Mutating a nanobody against a bacterial spermine/spermidine acetyltransferase

The target was a bacterial spermine/spermidine acetyltransferase: MYKYREATENDFNEICSLIKSREEMFLVYPKGNYPLTVAQITELSKERMELTVAVDEFGIVGFANIYDYNENEYVFIGNVIIEKQYRGKGLGKEIVSYMLEKAFVKYGLCEVRISVFSENIPALLLYSNFGFTPYALEERKNHEGRRVALIHMKMENNRLKGILLASRKK

The starting nanobody, numbered sequentially like the target, was: QVQLQESGGGLVQAGGSLRLSCAASGYTDNIFRMGWYRQAPGKEREFVAAIFLSGTTNYADSVKGRFTISRDNAKNTVYLQMNSLKPEDTAVYYCAAIVTGGSLYEYWGQGTQVTVSS

The predicted pose of the binder on its target:
């Protein structure tokens, strides 16, 4: 029973409250600093596209965006954040699906990418089970200085691009 | 890996209503989108309506306001409520699903005939 819409500046405080720890901050927005602030989201909004919130009757419960847009090729889904009490209930799959609609239908792209840290087992399993496949790894350090992998994953749409675009309104 | 079974087609008078159903079976965990297409004799298959896993819906302009797509996730079933039917709506209606798995894959049902008489 979630609704998805574009984020506005009035949402930024609620988005910040979705991240509850330094560990969570590293997993979803490693370039930022915990605590997440309105200033940081404001800067993010200048660099990212399709800032999206998931909402229910109690407020904002999820966030995602897309970035690194490559015209007619691919885009990344990023900063996928789910409110703690809403995890494990299918919301992650729904918000990722909504972002795939953006990439494959609105932008008509051939490929969608998403990156996940090796320590983020729930997200890794979510993306893998949903059909993303890994294509590259990079070494990073986590917030405690330990080695982790950043796993780059993708989903392709070379064969169905036309059928999905045919359902789109201009 | 996904099988789709349509039902609910038939003959109806203009102005009447029908409700089509499409039940998905098999490997249904990764259904990204389900929807309806139709094909009249001598014409190309055309989009009618779709519903995404997110709940987002899309409709062709020719059916907007008259047709409503919905789903029952517990049964992996989508419905097309067709109201104010016109003779122009006469076609074979096909259920289609898009499933994720490294890429996007499409699956189609066998179709169900809808005939709208004047």

All structures and binding effects described here were computed, and none was measured in the laboratory.

The first candidate, N30D+G101L, ranked far worse than its parent, the starting nanobody. In CDR1, N30 had hydrogen-bonded to the backbone of target N129 and lain against F130, while G101 in CDR3 only grazed target F130 and G131. Aspartate lacks asparagine's hydrogen-bond donor and leucine needs more room than glycine, but the candidate could not be placed reliably, leaving the cause open.

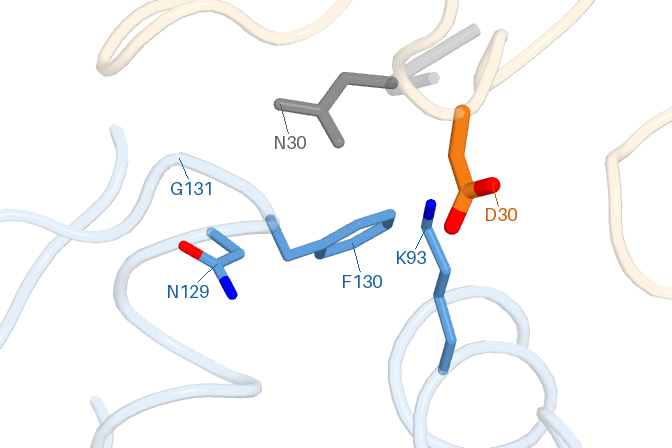
N30D, laid onto the parent's pose near target K93, N129, F130 and G131, with the old side chain gray, the new one orange and target residues blue. These views use one predicted model apiece and draw its polar contacts as dashes; the text counts only contacts that most of the models share.

With T56S+E106D, computed binding went down sharply, and the binding position became uncertain. T56 in CDR2 had hydrogen-bonded to target E101, and E106 in CDR3 had rested against target L160. Both mutations kept the polar group but removed a carbon, so shape or reach may have mattered.

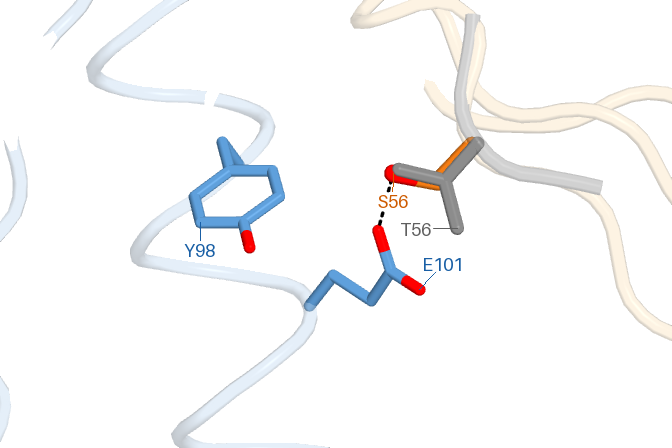
T56S with target Y98 and E101.

F32T+R33A came out far behind in the prediction. In CDR1, F32 had covered S97, L100 and E101 on a target helix, while R33 touched target L164 and hydrogen-bonded to S167. No dependable complex emerged, and the two smaller side chains probably left much of that surface uncovered.

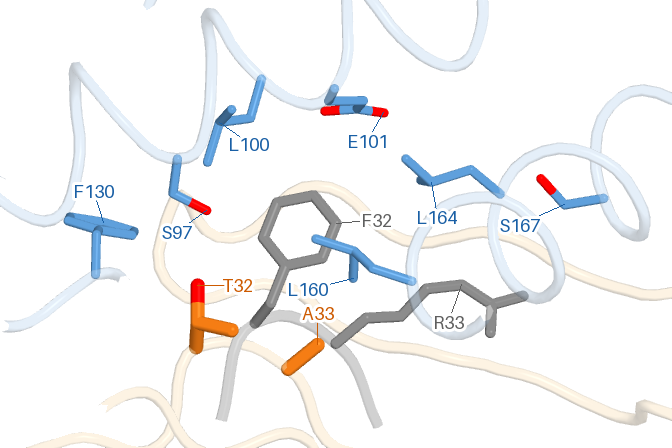
F32T+R33A with target S97, L100, E101, L164 and S167.

Predicted binding was also greatly reduced by Y59F+L104Q, whose placement was unresolved. Y59 in CDR2 had no lasting target contact, whereas L104 in CDR3 sat against target F104, N157 and L160 and formed a backbone hydrogen bond with E156. A polar amide in that largely hydrophobic spot was the likelier cause.

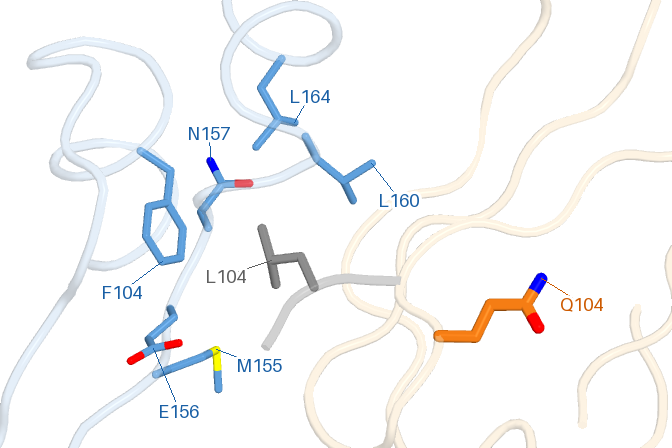
L104Q, laid onto the parent's pose among target F104, E156, N157 and L160.

N30A+G101L was much less likely to bind, by the model, and gave no trustworthy structure. Alanine could not make the side-chain hydrogen bond from N30 to target N129. Because G101L accompanied both substitutions of N30, however, crowding by the leucine could equally have explained both results.

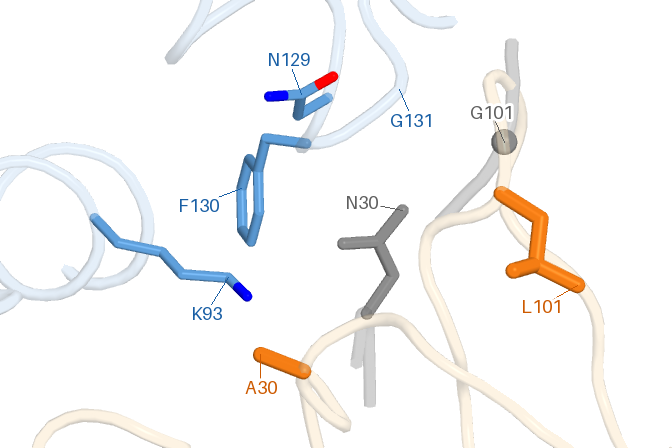
N30A+G101L, laid onto the parent's pose near target N129, F130 and G131.

D29L+G102F left predicted binding essentially unchanged, and the parent was kept. CDR1 position 29 still hydrogen-bonded to target K93 through its backbone, which did not require aspartate. In CDR3, F102 gave up the glycine's backbone bonds to target G131 and E156 but leaned on T133, while binder S103 gained a bond to the backbone of target N158. These gains and losses may have canceled.

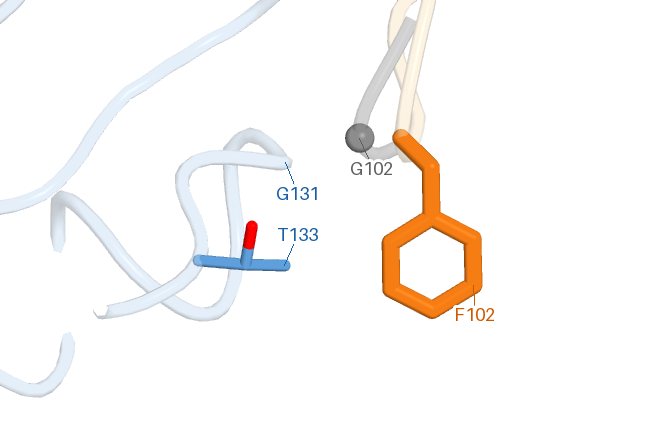
G102F with target G131 and T133.

T100V+S103G ranked worse, with no firm prediction of where it sat. In CDR3, T100 had touched target F130 and M155 and hydrogen-bonded to the F130 backbone, and S103 had bonded to the backbone of target E156. Valine preserved threonine's shape, but neither new residue had a hydroxyl to offer the target's main chain.

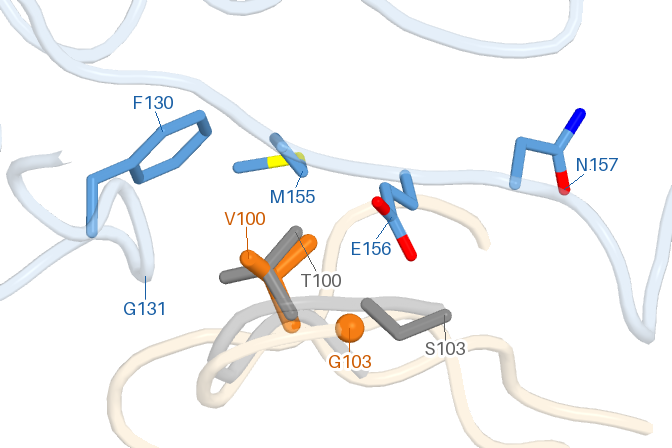
T100V+S103G with target F130, M155 and E156.

Computed binding fell steeply for S54G+S103G. S54 in CDR2 had nestled against target Y98 and hydrogen-bonded to E101. The glycines removed both serine hydroxyls and may have loosened the loops, though the modelled complex was too uncertain to show this.

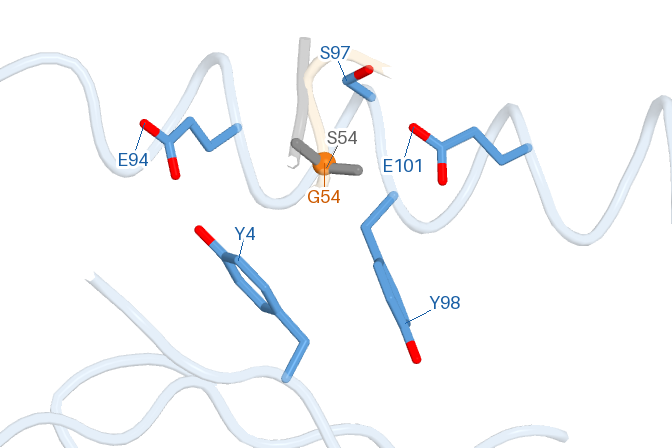
S54G with target Y98 and E101.

F52Y+E106S came out far behind the parent and found no clear position on the target. F52 in CDR2 had lain across target E101 and V105, where an added hydroxyl might have been hard to accommodate. Serine was also probably too short to replace the contact between binder E106 and target L160.

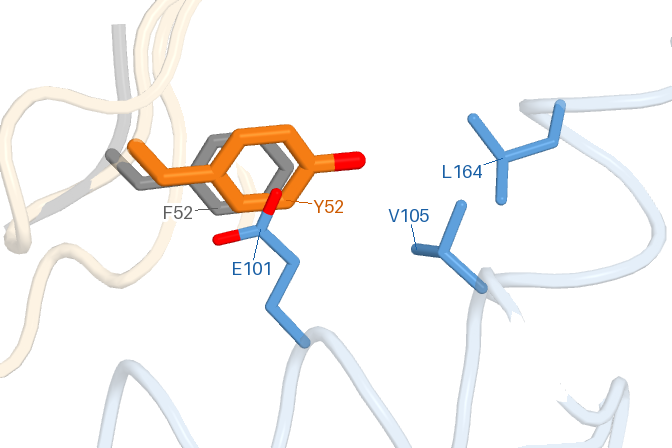
F52Y with target E101, V105 and L164.

S54T+G101R greatly reduced predicted binding, again without a reliable structure. Threonine kept the hydroxyl that S54 had offered target E101 but added a methyl group near Y98. Arginine put a long, charged chain where glycine had skimmed target F130 and G131. Either could have crowded the interface.

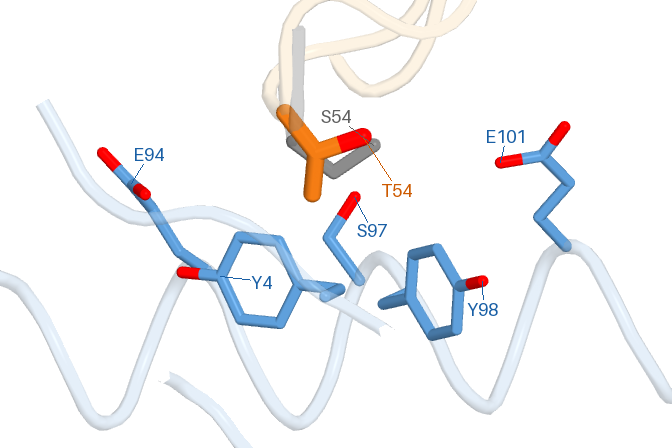
S54T with target Y98 and E101.

With F32W+S103G, computed binding went up, and this candidate became the parent. W32 retained the contacts with target S97, L100 and E101, reached F104 and L164, and hydrogen-bonded to the backbone and side chain of S97. G103 only brushed target M155 and E156, and binder G102 lost its backbone bond to target G131. The larger ring and its NH donor probably supplied the gain, since S103G had shed a bond and had appeared in poorer candidates.

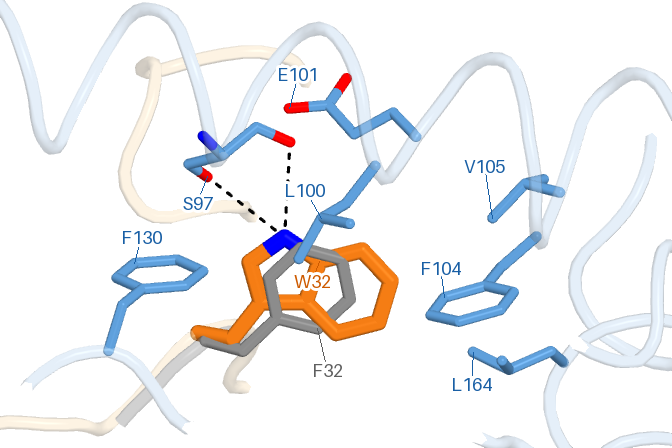
F32W with target S97, L100, E101, F104 and L164.

A50L+Y105S ranked worse than this new parent. In CDR2, leucine made slight contact with target S167, where alanine had made no steady contact. In CDR3, S105 hydrogen-bonded to target R159 in place of the tyrosine's packing. Binder N58 and G101 gained bonds to the target backbone, and binder K64 was no longer near the like-charged target K169, but W32 lost contact with target L164. These mixed changes did not clearly explain the decline.

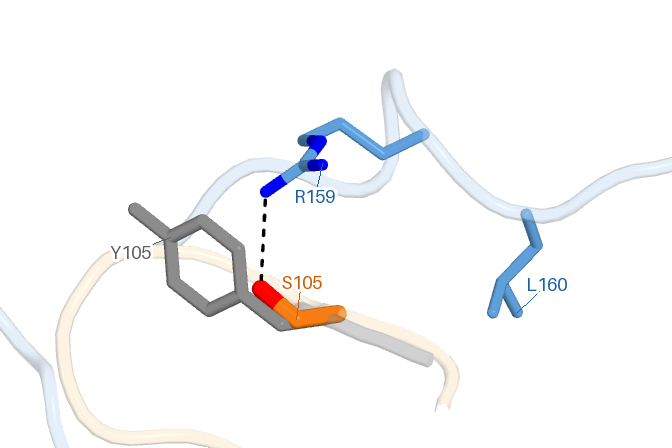
Y105S with target R159 and L160.

S54N+T100R was far less likely to bind, by the model, and its position was left in doubt. Both mutations exchanged a compact hydroxyl-bearing residue for a larger one. Asparagine may have fitted poorly beside target Y98 and E101, and arginine was an unlikely match for hydrophobic F130 and M155.

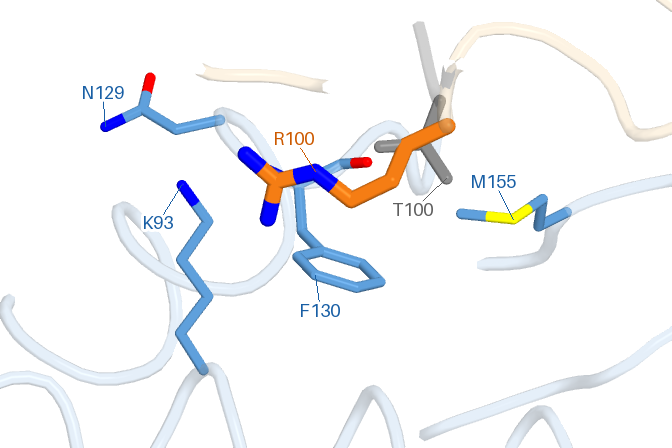
T100R, laid onto the parent's pose near target N129, F130 and M155.

Predicted binding was improved by I98V+Y105S, which became the next parent. In CDR3, V98 kept the isoleucine's contact with target L160 but not with L164. S105 left target R159 and merely grazed L160. The contacts offered no clear reason for the gain. Since Y105S had also been part of a poorer candidate, its effect could not be separated from those of its partners.

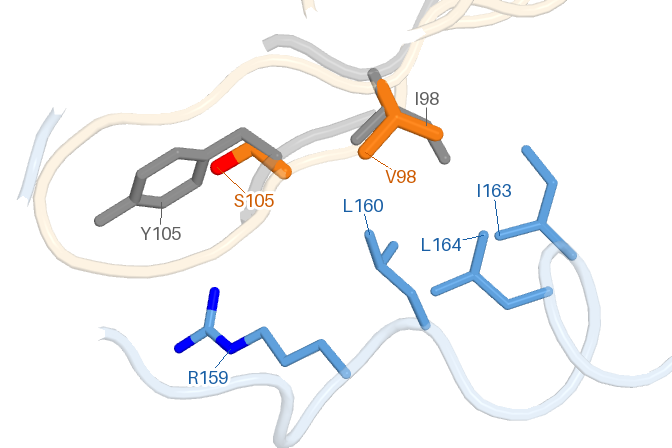
I98V+Y105S with target R159, L160, I163 and L164.

L53I+L104S ranked far worse and yielded no credible complex. L53 in CDR2 had fitted against target K93, S97 and F130, where isoleucine's different branching may have been awkward. Serine, like glutamine earlier, took away the leucine facing target F104 and L160, consistent with a need for hydrophobic bulk there.

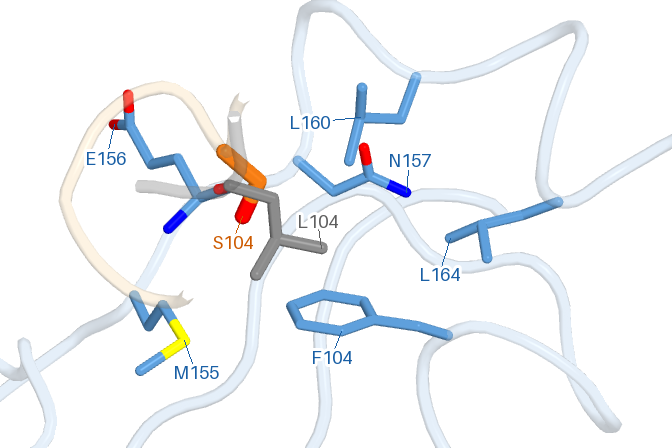
L104S, laid onto the parent's pose among target F104, E156, N157 and L160.

R33G+G103S came out ahead in the prediction and was carried forward. Glycine gave up the arginine's contacts with target L164 and S167 and lightly touched L165, which now also met binder F47, A50 and F52. W32 lost target L164 and F52 lost target V105, while the restored S103 only skimmed target E156 and N158. Removing the arginine plausibly opened a hydrophobic hollow for L165. If so, the earlier decline with F32T+R33A may have owed more to the missing aromatic ring.

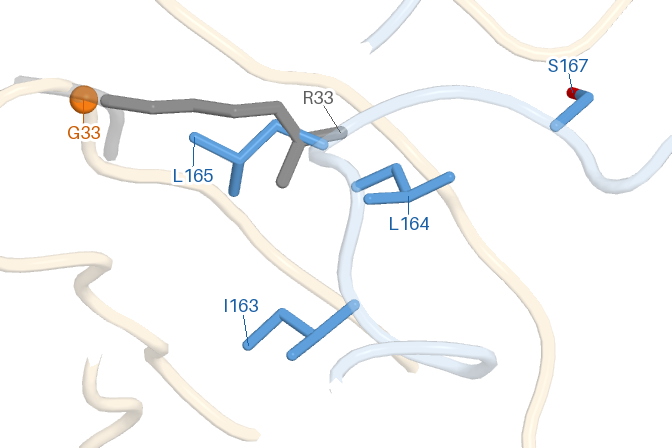
R33G with target I163, L164, L165 and S167.

For Y59K+G101D, computed binding dropped heavily and the nanobody shifted on the target. K59 lost the tyrosine's faint contact with target S167, and D101 just reached target N129. W32 picked up target F130 and L160, and framework Y37 met target G162. However, W32 lost its bond to the target S97 backbone, and N30 lost its hold on target N129 and F130. As with leucine and arginine, a side chain at binder position 101 may have been too much for the space.

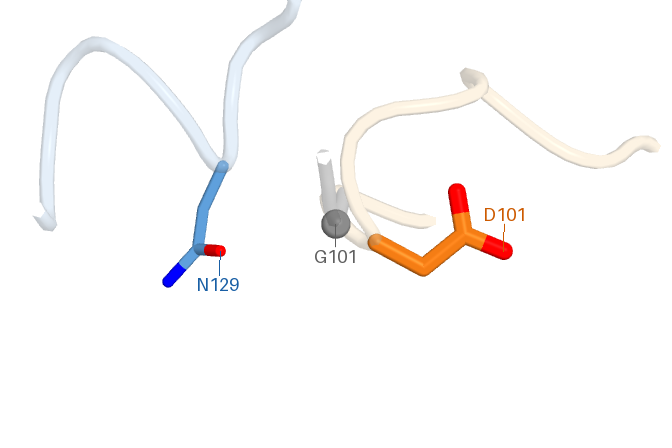
G101D near target N129, with the parent laid onto the new pose.

The best design therefore carried F32W+R33G+I98V+Y105S, with position 103 back to serine. It ranked far better than the start and had a confidently predicted interface: QVQLQESGGGLVQAGGSLRLSCAASGYTDNIWGMGWYRQAPGKEREFVAAIFLSGTTNYADSVKGRFTISRDNAKNTVYLQMNSLKPEDTAVYYCAAVVTGGSLSEYWGQGTQVTVSS

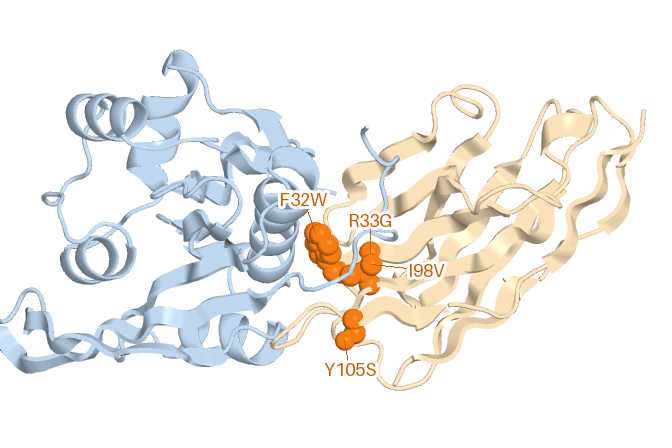
The whole final complex, with the target pale blue, the nanobody pale orange and side chains that differ from the start as orange spheres.

Because mutations came in pairs, the preferences at single positions remained inferences. Against the target helix bearing S97, L100, E101 and F104, the predictions favored a large aromatic hydrogen-bond donor, binder W32, supported by hydrophobic F52 and L53. They also favored the small hydroxyl residues S54 and T56 facing target E101. Around target N129, F130 and M155, binder N30 and T100 combined close contact with bonds to the target backbone. Binder G102 and L104 bonded to the backbone of target E156, and the leucine covered target F104 and L160.

Toward the target's C-terminus, the predictions favored room at binder position 33 and a hydrophobic surface, with F47, A50, F52 and V98 around target L165, and Y37, V98, E106 and W108 against target I163. Binder positions 29 and 102 tolerated larger hydrophobic residues together, without predicted gain. The changes to avoid, by the model, were polar residues at binder position 104, replacement of G101, S54 or T100, shortening of E106, and loss of the aromatic ring at position 32.